Client: The target is protease synthase and sporulation negative regulatory protein PAI 1, from Corynebacterium.

Target sequence: MSQPPHRIVPVTKSQVEHLQEISRTTFTETFARHNTEENMRAYLDSAYHVDKLRQEIDNPESQFFFIYHDSEPQGPPVGYLKLNIGAAQSEPMGADHLELERIYIRAAHKRQGLGKALYDLTERRAREENKRYIWLRVWEHNTAAKEFYSSLGFREIGDHIFPVGDDPQRDILMEKDTR

Starting minibinder: GDDDDFLDFDPSEARQMRDFMQFLAFQHEENGKGDPEELRKEIRRVREDFIELMEEDFDLSSLEKSEE

Here is the predicted structure of the unmutated complex.
């Protein structure tokens, strides 16, 4: 089945409520099954507050993109992408790196090529910004994602250990040379 | 048109999982260092949801070949 028609556009400040909605929706699709409504609401109200998202859109080193399904020209975005450079990166990787921070497709639209379309945009943006490397985080036990990104040319370059109460958690940092 | 690699592609969500877990730990600390066992249960649930999403989004037969 060929990829459905789509378009990818940069998010503007006037679209902050659309960004809030899809961010909350994609988070909920991922985490609502086993987590309490109270914890979900508390997190969503904090992490995706409109003022916080507006500040992120206004940061020139942070870029959001929406992907739309062309069959729904007046519909909401069906996925989004967040890329960071410079000081907006979540690790001090430096000037030659671009971080792929978030790439998400709504559950109903997964497995139709839209995620690949956002990833292809990520590689194009790295070239346009003259960034030699793309990097990302993968949870240490997400073996599937590590194998997937390895098949795309990413390699492990380090980790970040972060505490969660008395339970240290580990993200793997992976990097792809785009040249 | 895209191929089978396309259907197995899914975005990394490690940042959302980490931020959520750190938020939960912060809330427990704010509330007077609640029961550590309750926090561990909450964190396990976050990880379970993430694992289920990853299993849904990746071809496990391809994964099994690569793991060993």

Consultant: All structures and effects discussed here are model predictions, untested by experiment.

Client: The first step changes binder leucine 7 to glutamine and alanine 25 to asparagine. Leu7 has no stable partner, while Ala25 touches target Val164.

Consultant: Predicted affinity is essentially unchanged, so the starting design stays. Gln7 meets target Phe148, and Asn25 keeps Val164 while hydrogen-bonding to the Gly165 backbone. Losses elsewhere may offset these gains.

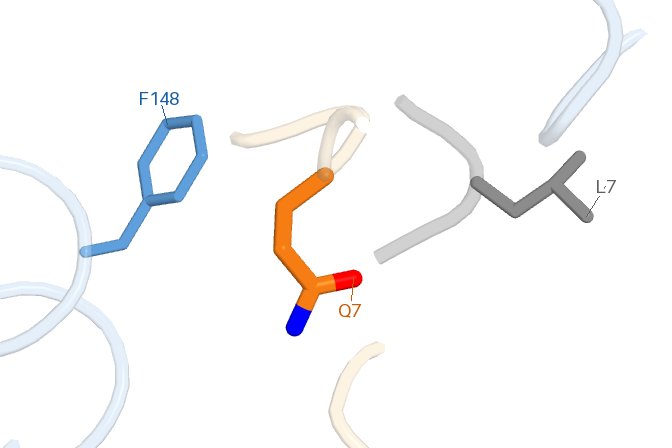
Leucine 7 to glutamine near target Phe148, with the old side chain gray, the new one orange and target residues blue. Here and below, any dashes link polar atoms that lie close in one sampled model; a bond that most other predictions lack is treated as absent in the text.

Client: What about aspartate 8 to phenylalanine with leucine 53 to tyrosine? Asp8 grazes target Arg111, and Leu53 rests on Thr30.

Consultant: Predicted affinity increases, making this the best design so far. Phe8 contacts target Ile103, while Tyr53 keeps Thr30, adds Glu29 and hydrogen-bonds to Lys110. Either ring could help by covering more surface.

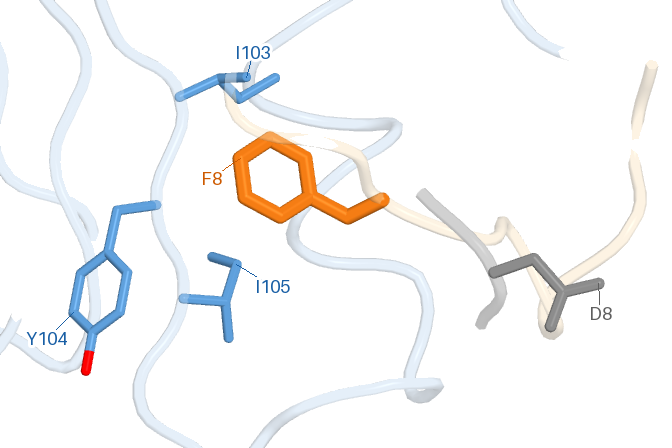
Aspartate 8 to phenylalanine, with target Ile103, Tyr104 and Ile105.

Client: And phenylalanine 20 to isoleucine? In the first helix, Phe20 sits among target Phe27, Phe31, Asn35, Asn39, Met40 and Tyr43.

Consultant: That is predicted to be severely damaging, so Phe20 stays. No reliable bound arrangement emerges. A smaller, branched side chain probably cannot fill this aromatic pocket.

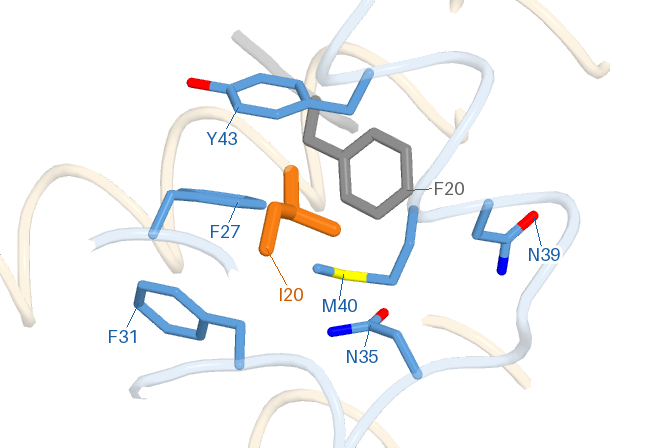
Phenylalanine 20 to isoleucine, with target Phe27, Phe31 and Tyr43.

Client: Next come aspartate 4 to proline, valine 46 to alanine and glutamate 52 to arginine. The loop residue Asp4 brushes target Gln3 and Gly113, Val46 touches Phe31, and Glu52 touches Arg33.

Consultant: The set comes out behind in the prediction and is dropped. Its placement is uncertain. Lost nonpolar contact with target Phe31 or repulsion from Arg33 could contribute, as could the proline.

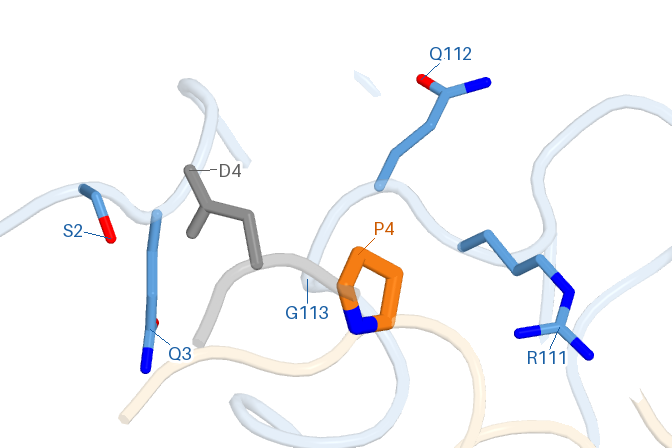
Aspartate 4 to proline, with target Gln3 and Gly113.

Client: How about alanine 14 to valine, aspartate 19 to valine and methionine 21 to glycine? Ala14 contacts target Val138 and Trp139, Asp19 contacts Tyr43, and Met21 contacts Val164 and Gln169.

Consultant: This is computed to be unfavorable and is discarded. The binder cannot be placed with confidence. Glycine removes a side chain and may loosen the helix, but its effect isn't isolated.

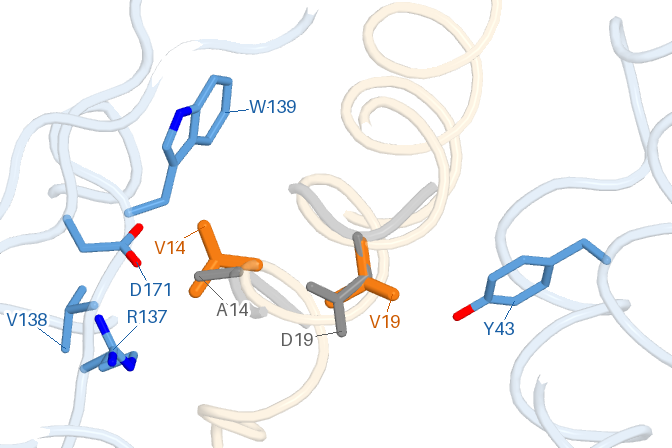
Alanine 14 and aspartate 19 to valine, with target Tyr43, Val138 and Trp139.

Client: What of phenylalanine 9 to asparagine with phenylalanine 50 to methionine? Phe9 lies against target Ala144, Ala145 and Phe148, its backbone bonding to Tyr149. Phe50 touches target Thr30 and Trp139.

Consultant: Predicted affinity decreases, and neither is kept. Asn9 hydrogen-bonds to target Asn142 but gives up Ala144 and Phe148, while Met50 keeps its partners and adds Phe31. The lost nonpolar contact may be the cost.

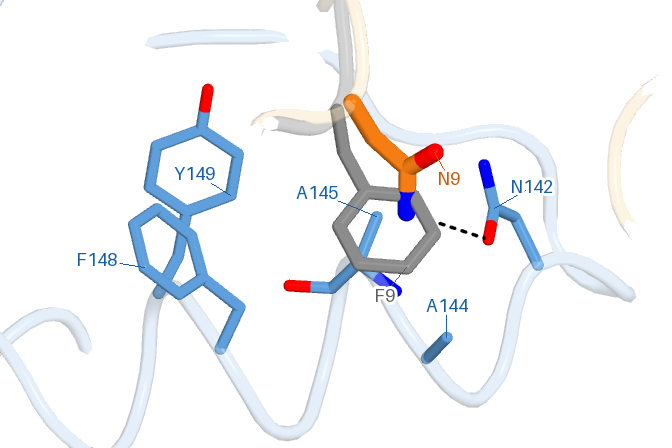
Phenylalanine 9 to asparagine, with target Asn142, Ala145 and Phe148.

Client: And arginine 15 to histidine? Arg15 forms a salt bridge with target Glu101.

Consultant: It is predicted to be tolerated, without gain, so Arg15 stays. His15 touches target Glu101 and Arg137 and hydrogen-bonds to Glu99, perhaps compensating for the bridge.

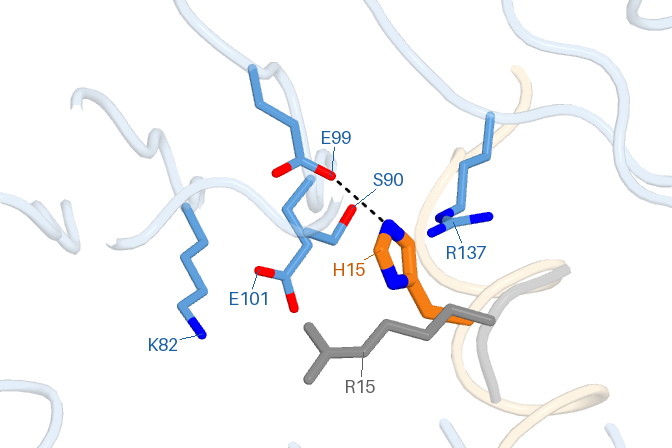
Arginine 15 to histidine, with target Glu99, Glu101 and Arg137.

Client: The next step changes phenylalanine 9 to glutamate, aspartate 10 to serine and methionine 54 to leucine. Phe9 occupies the patch around target Phe148, Asp10 bonds to the Ile103 backbone, and Met54 skims Asn142.

Consultant: Together they come out ahead in the prediction and are carried forward. Glu9 contacts target Tyr104, hydrogen-bonds to the Ile105 backbone and forms a salt bridge with Lys110. Ser10 and Leu54 make little contact. Binder Leu7 now covers target Ala144 and Phe148, so the gain may come from adding polar bonds while that patch stays covered.

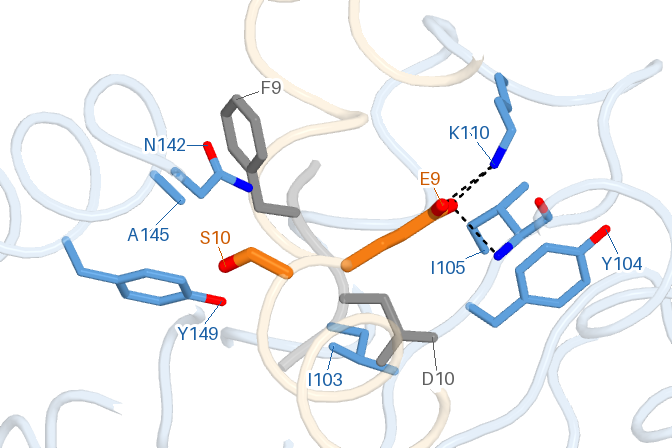
Phenylalanine 9 to glutamate and aspartate 10 to serine, with target Tyr104, Ile105 and Lys110.

Client: What about methionine 17 to alanine with aspartate 49 to serine? Met17 touches target Phe31 and Trp139. Asp49 contacts target Phe31 and Arg33 and hydrogen-bonds to His34 and Asn35.

Consultant: The pair is predicted to be harmful and is set aside. Ala17 no longer reaches target Trp139, and Ser49 keeps the bond to Asn35 but loses those to His34. Either loss could matter.

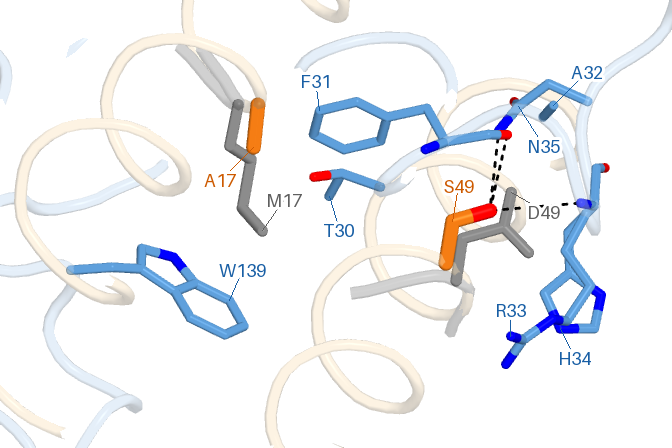
Methionine 17 to alanine and aspartate 49 to serine, with target Phe31, His34, Asn35 and Trp139.

Client: And methionine 17 to isoleucine with glutamate 56 to tyrosine? Met17 spans those same rings, and Glu56 forms a salt bridge with target Arg33.

Consultant: Predicted affinity decreases sharply, so both are dropped. Ile17 still touches both rings, but Tyr56 finds no lasting partner and the binder shifts. The lost bridge or isoleucine's branching might be responsible.

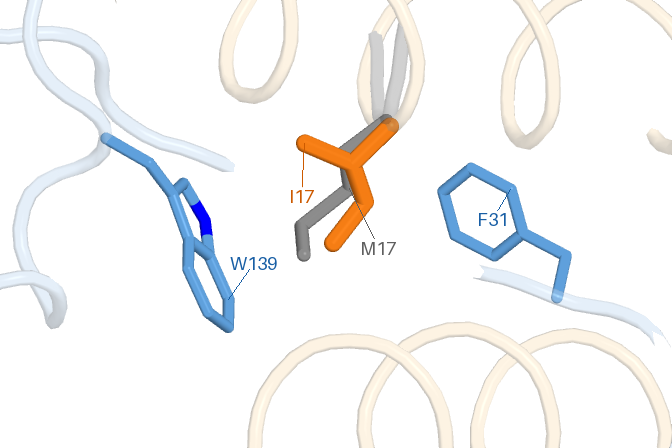
Methionine 17 to isoleucine, with target Phe31 and Trp139.

Client: How does glutamate 52 to aspartate fare? Glu52 now only brushes target Arg33 and His34.

Consultant: It is predicted to be harmless but no better, so Glu52 remains. Asp52 gains a hydrogen bond to target His34 as binder Asp49 loses one, plausibly an even trade.

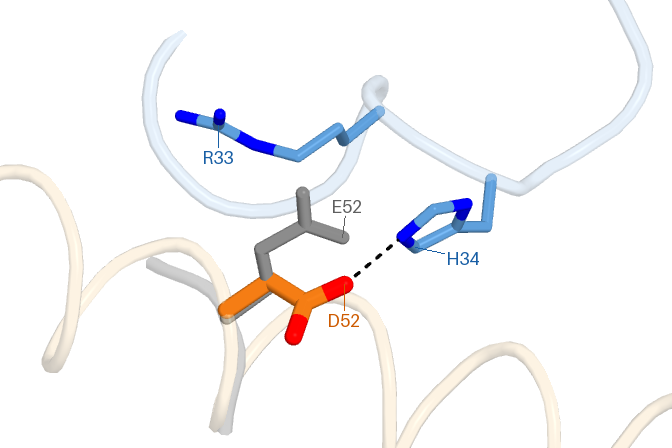
Glutamate 52 to aspartate, with target Arg33 and His34.

Client: And phenylalanine 50 to leucine? From the second helix, Phe50 now touches target Thr30, Phe31 and Trp139.

Consultant: This is computed to be favorable and becomes the best design so far. Leu50 touches only target Trp139, while binder Phe20 gains contact with target Phe31 and Met40. The smaller side chain may let Phe20 settle into its pocket.

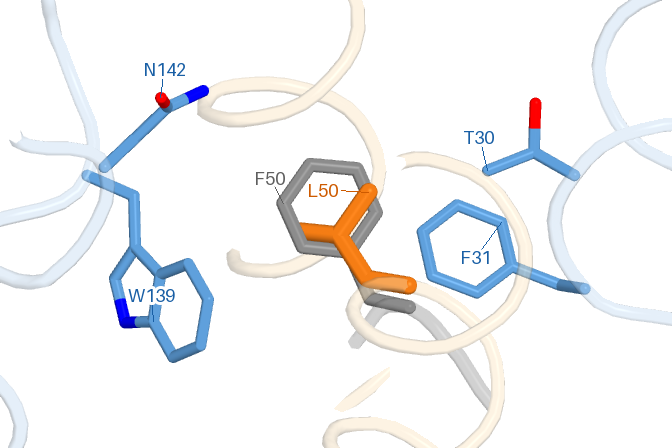
Phenylalanine 50 to leucine, with target Thr30, Phe31 and Trp139.

Client: What about glutamate 9 to valine with alanine 14 to isoleucine? Glu9 engages target Tyr104, Ile105 and Lys110, and Ala14 lies against Arg137, Val138 and Trp139.

Consultant: The pair comes out far behind in the prediction and isn't kept. Val9 meets target Ala145 and Phe148 instead, without glutamate's polar bonds, and Ile14 trades Val138 for Asp171. Those lost bonds or crowding against the target strand could explain it.

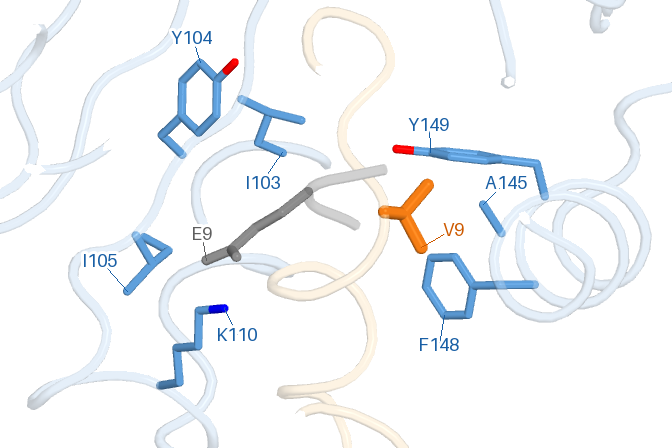
Glutamate 9 to valine, with target Tyr104, Lys110, Ala145 and Phe148.

Client: And alanine 25 to isoleucine, where Ala25 touches target Val164?

Consultant: Predicted affinity decreases steeply, so alanine stays. Ile25 still touches target Val164, but distant binder Asp4 and Asp5 lose contacts. Local contacts don't explain the drop. Since asparagine appears tolerated, branching near the backbone may be the trouble.

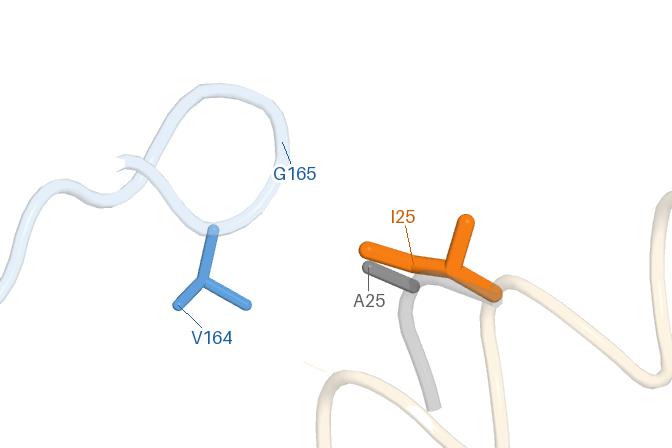
Alanine 25 to isoleucine, with target Val164 and Gly165.

Client: What of leucine 7 to phenylalanine with aspartate 49 to serine? Leu7 covers target Ala144 and Phe148, while Asp49 engages Phe31 and the loop from Arg33 to Asn35.

Consultant: These are predicted to be advantageous, and both are kept. Phe7 holds the same patch, where its ring may suit target Phe148. Ser49 hydrogen-bonds to target Asn35 and the backbones of Phe31 and His34. Neither earns sole credit, but the earlier setback involving Ser49 now points more toward the loss of binder Met17.

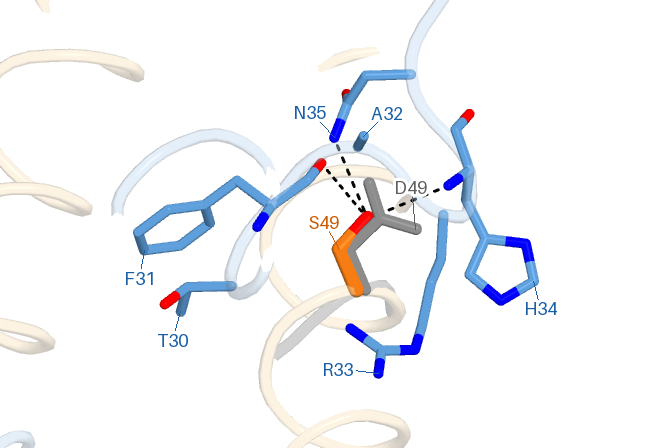
Aspartate 49 to serine, with target Phe31, His34 and Asn35.

Client: Which design is best overall?

Consultant: That one, which comes out far ahead of the start in the prediction and has a confidently modelled interface. It carries Phe7, Phe8, Glu9, Ser10, Ser49, Leu50, Tyr53 and Leu54.

Final sequence: GDDDDFFFESPSEARQMRDFMQFLAFQHEENGKGDPEELRKEIRRVRESLIEYLEEDFDLSSLEKSEE

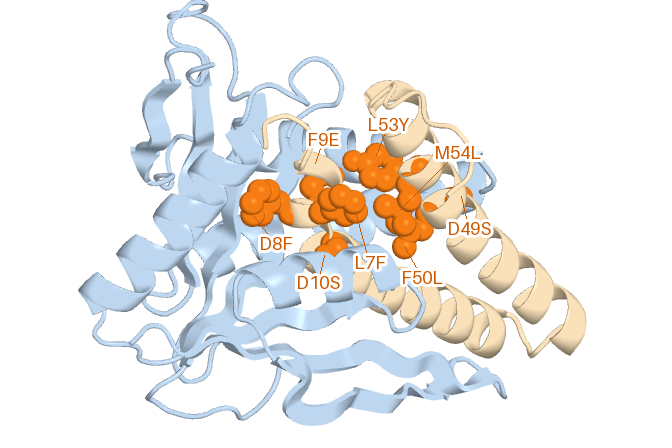
The final complex, with the target pale blue, the binder pale orange and changed side chains as orange spheres.

Client: So what does this target want from a binder?

Consultant: On the first helix, the predictions favor phenylalanine at 20, in the pocket by target Phe27 and Tyr43. Combined changes also suggest rings at 7 and 8 around target Phe148, glutamate at 9 for Lys110, and methionine at 17 spanning Phe31 and Trp139.

On the second helix, they favor leucine over phenylalanine at 50, against target Trp139. Less certainly, they favor a small hydrogen-bonding residue at 49 by target Asn35, and tyrosine at 53 reaching Lys110.

They argue against isoleucine at binder positions 20 and 25. From combined changes only, they also discourage enlarging Ala14, shortening Met17 or Met21, and giving up the salt bridges of Glu9 and Glu56.